User: The target is the biotin attachment protein from Dictyoglomus.

Target sequence: MVKNIVMPKVSDVMENGTVTTWLKKEGEKIQKGEPLLEIEVEKAIMEIESEYDGYLRKILVKEGETVPVGTVLAYVTDTLDEEIPE

Starting minibinder: GYYRGRVILKTPLKSGREVTLIVEFESNSKGTVDVKVTKEDGKEVTFKIREKYIKRDQDVLDIVRENVDIVYALQ

Model: All structures and outcomes here come from computation, not measurement.

User: Choose one label for mutating the binder's isoleucine 63 to valine and leucine 74 to arginine: beneficial, detrimental, or neutral.

Model: Beneficial, by prediction, so this variant becomes the template for further mutations. In the helix, Val63 still rests against target Lys43 and adds Ala44. Loop residue Leu74 only grazes target Met46, whereas the longer, polar Arg74 hydrogen-bonds to the target's Glu47 backbone. Either mutation could be responsible.

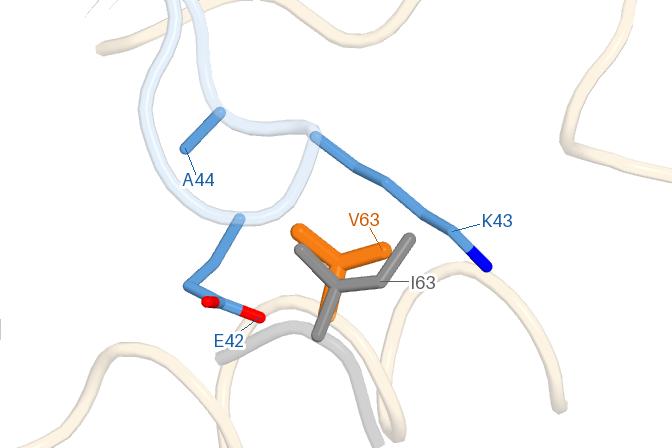
Isoleucine 63 to valine, old side chain gray and new orange, with target Glu42, Lys43 and Ala44 in blue. In every panel, a dashed line is a polar contact in that particular model; the text goes by what most predictions agree on, which may be fewer bonds.

User: Claim: lysine 48 to leucine, isoleucine 49 to lysine and isoleucine 70 to tyrosine make a better binder. Agree or disagree?

Model: Disagree; predicted binding is far worse, with no reliable placement. In the template, strand residue Lys48 forms a salt bridge with target Glu38, which leucine cannot. Binder Ile49 skims target Lys43, and Ile70 nestles against target Val10, Ser11 and Met46, where tyrosine may fit poorly.

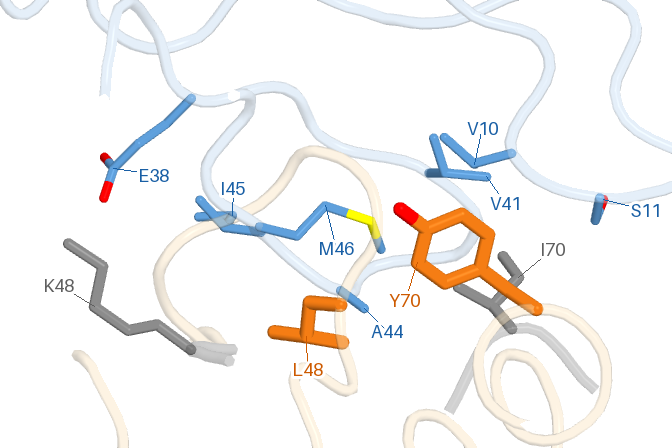
Isoleucine 70 to tyrosine and lysine 48 to leucine, overlaid on the template's pose, near target Val10, Glu38 and Met46.

User: How would you describe the impact of isoleucine 49 to phenylalanine, arginine 50 to histidine and arginine 74 to phenylalanine?

Model: Negative, the predictions suggest. Phe49 stays marginal, and His50 loses the salt bridge to target Glu40. Phe74 trades its backbone hydrogen bond for packing against target Val10, Met46 and Ile48. New binder contacts with target Lys43 apparently fail to compensate.

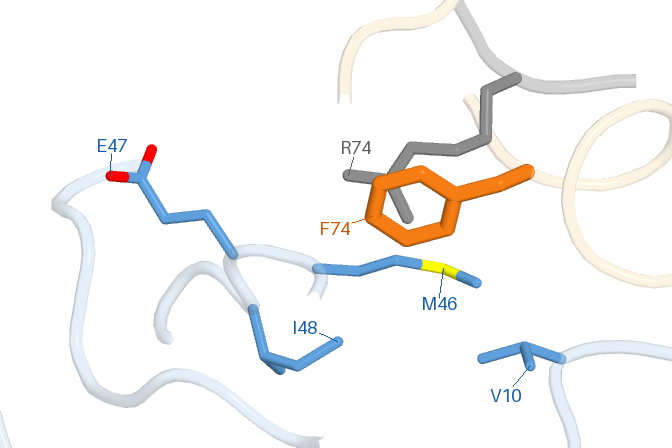
Arginine 74 to phenylalanine, with target Val10, Met46, Glu47 and Ile48.

User: Do phenylalanine 47 to glutamate and arginine 74 to tyrosine improve complementarity?

Model: No, predicted binding worsens sharply, and no trustworthy complex emerges. Strand residue Phe47 normally covers target Ala44, so glutamate would bring charge to a nonpolar contact. Arg74's hydrogen bond is probably lost too.

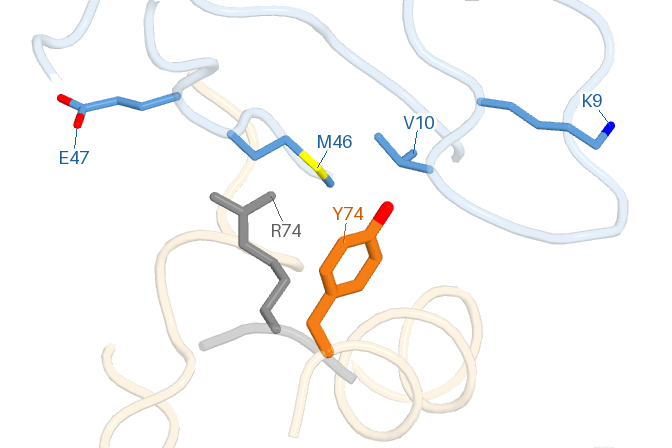
Arginine 74 to tyrosine, overlaid on the template's pose, near target Met46 and Glu47.

User: Would swapping the template for the variant with valine 63 to tryptophan and arginine 74 to valine improve our hit?

Model: No, a large predicted setback. Trp63 hydrogen-bonds to the target's Glu42 backbone and reaches Met46, but Val74 loses the bond to target Glu47. Binder Phe47 leaves target Ala44, and Tyr53 stops bonding to target Glu40, perhaps because the bulky tryptophan shifts the fit.

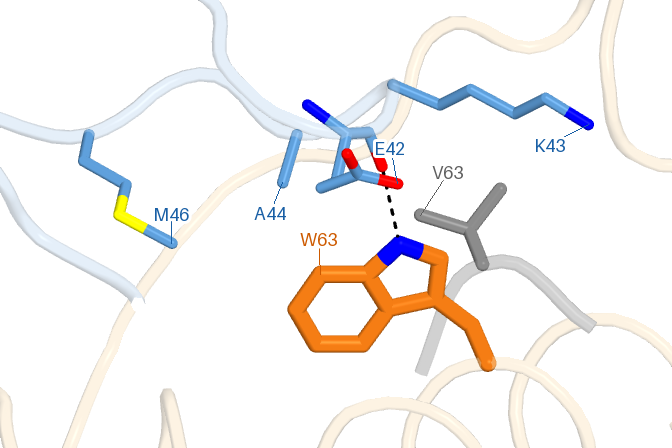
Valine 63 to tryptophan, with target Glu42, Ala44 and Met46.

User: In the model, do glutamate 18 to isoleucine and threonine 46 to serine tighten or loosen the complex?

Model: Neither; modelled binding is about the same, so the template stays. Both strand positions lack steady target contact before and after.

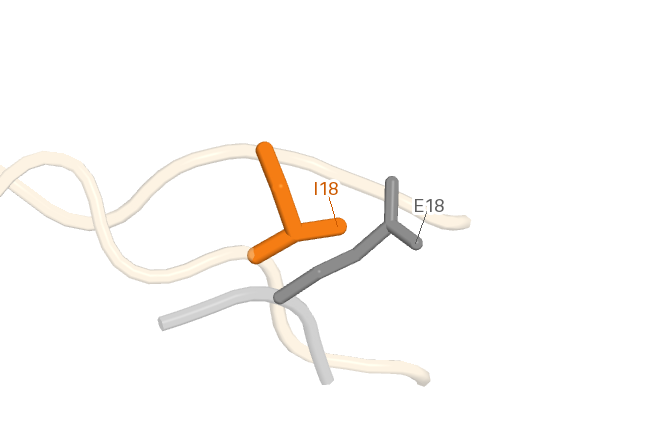
Glutamate 18 to isoleucine, with no target residue close enough to draw.

User: Choose a label for arginine 50 to lysine with isoleucine 70 to tyrosine.

Model: Detrimental, by prediction. Lys50 preserves the contacts with target Glu40 and Ile45, while Tyr70 keeps target Val10 and Met46 but loses Ser11. Both Tyr70 variants fare worse, suggesting the ring is unsuitable, though neither isolates it.

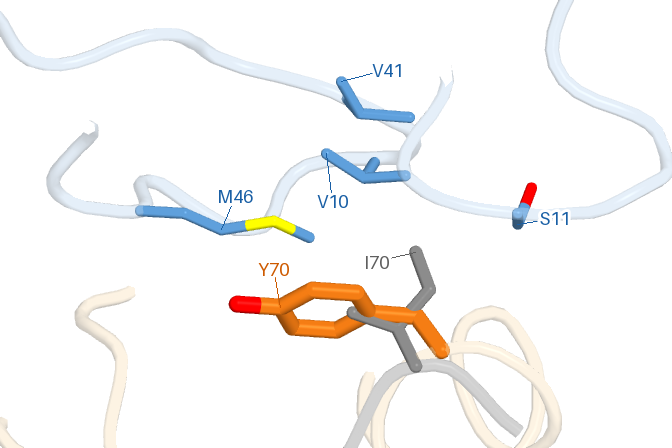
Isoleucine 70 to tyrosine, with target Val10, Ser11 and Met46.

User: Claim: tyrosine 53 to tryptophan with asparagine 67 to serine beats the template. Agree or disagree?

Model: Disagree; it is predicted to bind worse. In its loop, Trp53 still leans on target Lys43 but lacks tyrosine's hydrogen bond to Glu40. In the helix, Ser67 loses asparagine's bond to the target's Glu42 backbone, probably being too short.

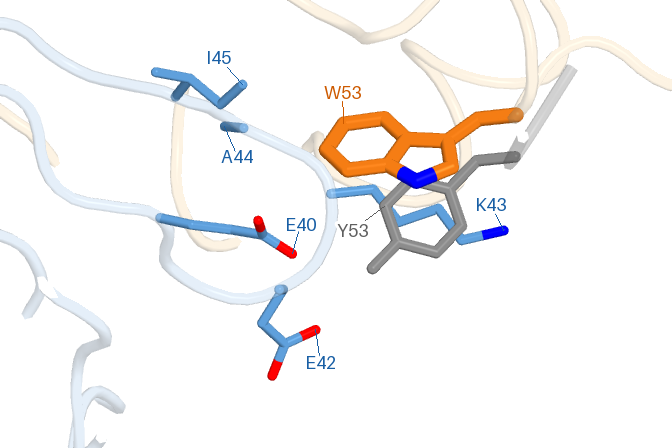
Tyrosine 53 to tryptophan, with target Glu40, Glu42 and Lys43.

User: What is the impact of lysine 14 to arginine with arginine 74 to lysine?

Model: Most likely negligible in the model, and neither is kept. Loop residue Arg14 firms up a faint contact with target Val13, while Lys74 loses the bond to target Glu47. Both retain their charge, and the effects may cancel.

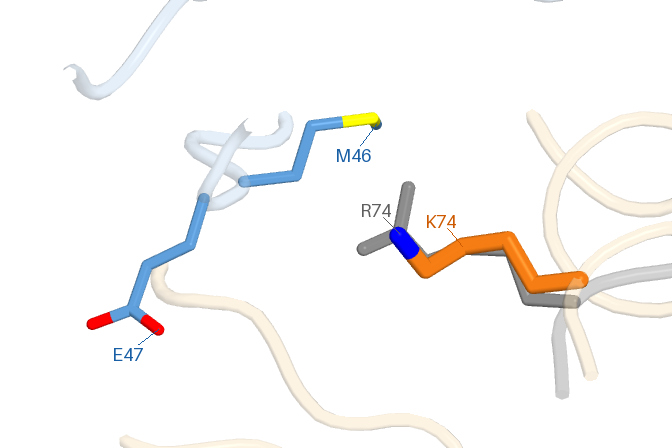
Arginine 74 to lysine, with target Met46 and Glu47.

User: Do arginine 50 to tyrosine and tyrosine 53 to lysine improve complementarity?

Model: No, predicted binding worsens. Tyr50 lies against target Glu40 and Ile45 without arginine's salt bridge. Lys53 bridges to that glutamate instead, replacing tyrosine's hydrogen bond, so the charge's location seems to matter.

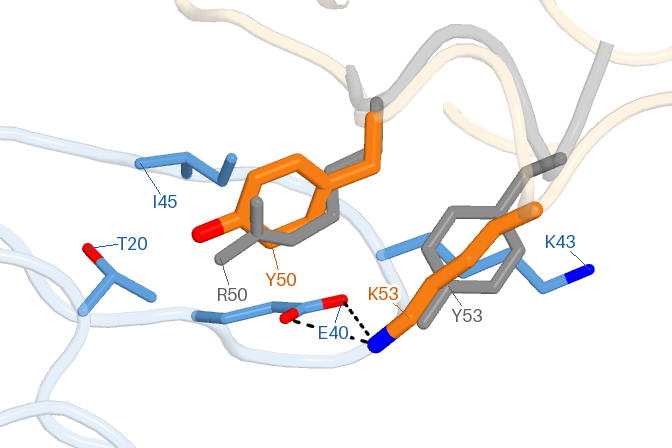
Arginine 50 to tyrosine and tyrosine 53 to lysine, with target Glu40, Lys43 and Ile45.

User: Would adopting glutamate 66 to isoleucine and isoleucine 70 to methionine improve our hit?

Model: Yes, a predicted improvement, and the new template. Helix residue Glu66 sits near target Glu42, like charge against like; Ile66 packs there instead, plausibly relieving repulsion. Flexible Met70 retains target Val10 and Met46 while losing Ser11, so that loss alone is unlikely to explain the Tyr70 results.

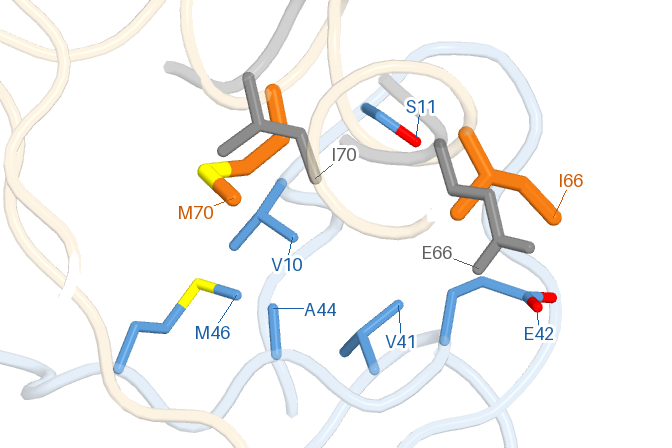
Glutamate 66 to isoleucine and isoleucine 70 to methionine, with target Val10, Glu42 and Met46.

User: Do lysine 48 to arginine and aspartate 69 to glutamate tighten or loosen the modelled complex?

Model: Neither; computed binding hardly changes, and the template stands. Arg48 reproduces lysine's salt bridge with target Glu38 and backbone pairing with Ile45. Helix residue Glu69, like aspartate, only brushes target Ser11.

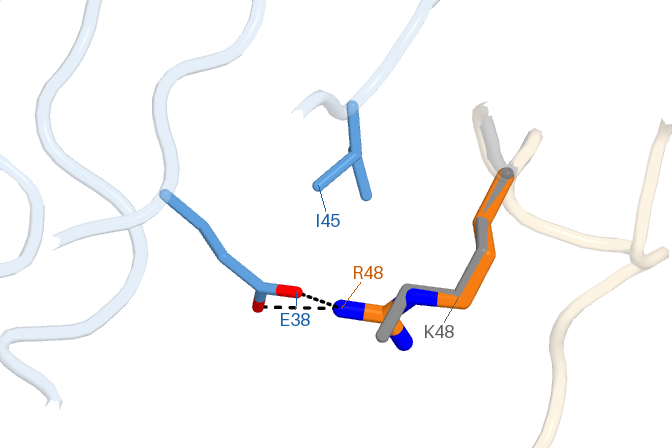
Lysine 48 to arginine, with target Glu38 and Ile45.

User: Which label fits tyrosine 53 to tryptophan with asparagine 67 to valine?

Model: Strongly detrimental, by prediction. The hydrogen bonds to target Glu40 and the Glu42 backbone disappear again. Valine's side chain cannot hydrogen-bond and suits helices poorly, which may explain the larger drop than with serine, although the template also differs.

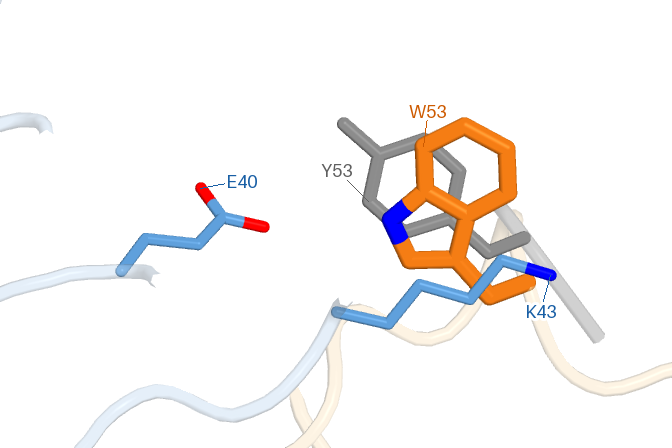
Tyrosine 53 to tryptophan, with target Glu40 and Lys43.

User: Claim: lysine 14 to glycine with phenylalanine 47 to lysine binds better. Agree or disagree?

Model: Disagree; expected binding is far worse, and the docking is uncertain. Glycine removes the side chain touching target Val13, and Lys47 replaces the ring covering target Ala44 and Met46. Both charges at binder position 47 accompany large losses, suggesting it needs a hydrophobic residue.

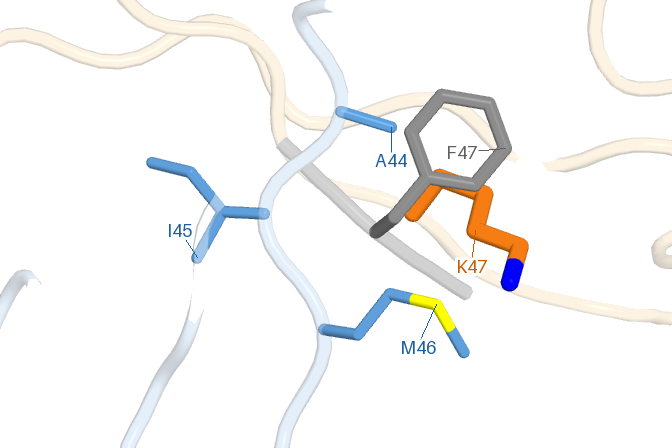
Phenylalanine 47 to lysine, with target Ala44, Ile45 and Met46.

User: How would you describe the impact of aspartate 69 to glutamate, tyrosine 72 to leucine and alanine 73 to lysine?

Model: Positive, according to the predictions, making this the template. Where alanine has no steady contact, helix residue Lys73 forms a salt bridge with target Asp12. Glu69 now meets target Ser11 and Asp12, bonding to the latter's backbone despite their like charges. Position 72 stays out of contact. Since Glu69 brings no gain alongside Arg48, Lys73 may be the difference.

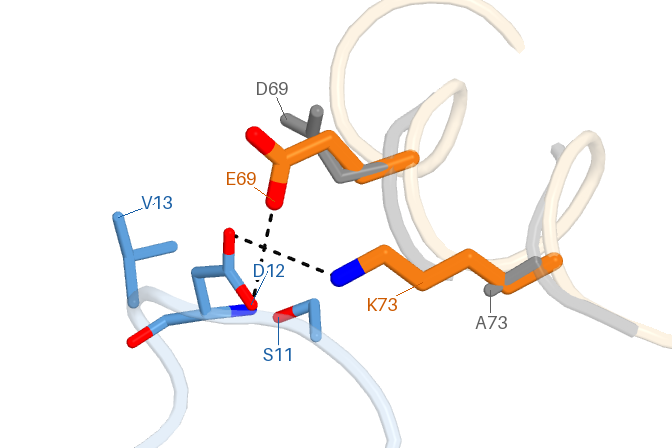
Aspartate 69 to glutamate and alanine 73 to lysine, with target Ser11, Asp12 and Val13.

User: Do isoleucine 66 to lysine, glutamate 69 to tyrosine and arginine 74 to glutamate improve complementarity?

Model: No, modelled binding worsens. Lys66 scarcely reaches target Glu42, and Tyr69 gives up target Asp12. Glu74 loses target Met46 and Glu47, perhaps because its side chain cannot donate arginine's hydrogen bond.

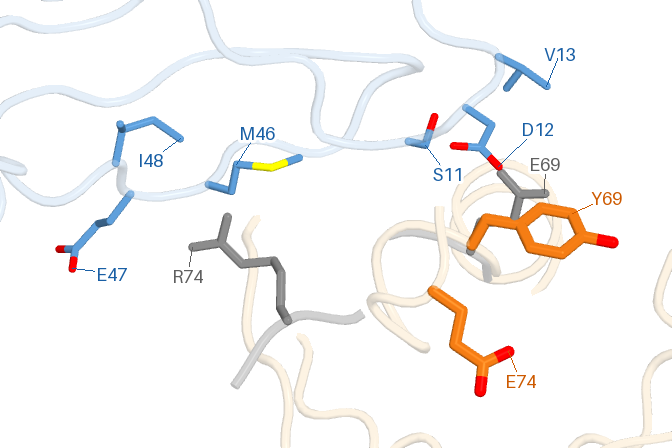
Glutamate 69 to tyrosine and arginine 74 to glutamate, with target Ser11, Asp12, Met46 and Glu47.

User: Which design is best overall?

Model: The current template, predicted to bind far better than the start, with a confidently modelled interface. It carries Val63, Ile66, Glu69, Met70, Leu72, Lys73 and Arg74.

Final sequence: GYYRGRVILKTPLKSGREVTLIVEFESNSKGTVDVKVTKEDGKEVTFKIREKYIKRDQDVLDVVRINVEMVLKRQ

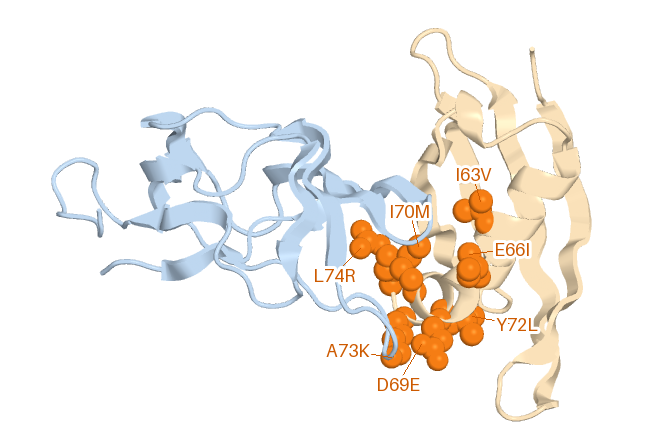
The final complex, target pale blue and binder pale orange, with mutated side chains as orange spheres.

User: What does this target want from a binder?

Model: The predictions favor hydrophobic packing bordered by positive charges, though every mutation comes with others, so individual roles are inferred. On the binder's strand, that means Phe47 over target Ala44 and Met46, lysine or arginine at 48 for target Glu38, backbone pairing with target Ile45, and Arg50 for target Glu40. Binder Tyr53 rests on target Lys43.

Along the helix, they favor aliphatic side chains: Val63 against target Lys43 and Ala44, Ile66 against target Glu42, and Met70 against target Val10 and Met46. Binder Asn67, Glu69 and loop residue Arg74 hydrogen-bond to the target's backbone, while Lys73 pairs with target Asp12.

They disfavor charge at binder position 47, large rings at 63 or 70, acids at 66 or 74, removing the positive charge at 48 or 50, and replacing Tyr53 and Asn67 together.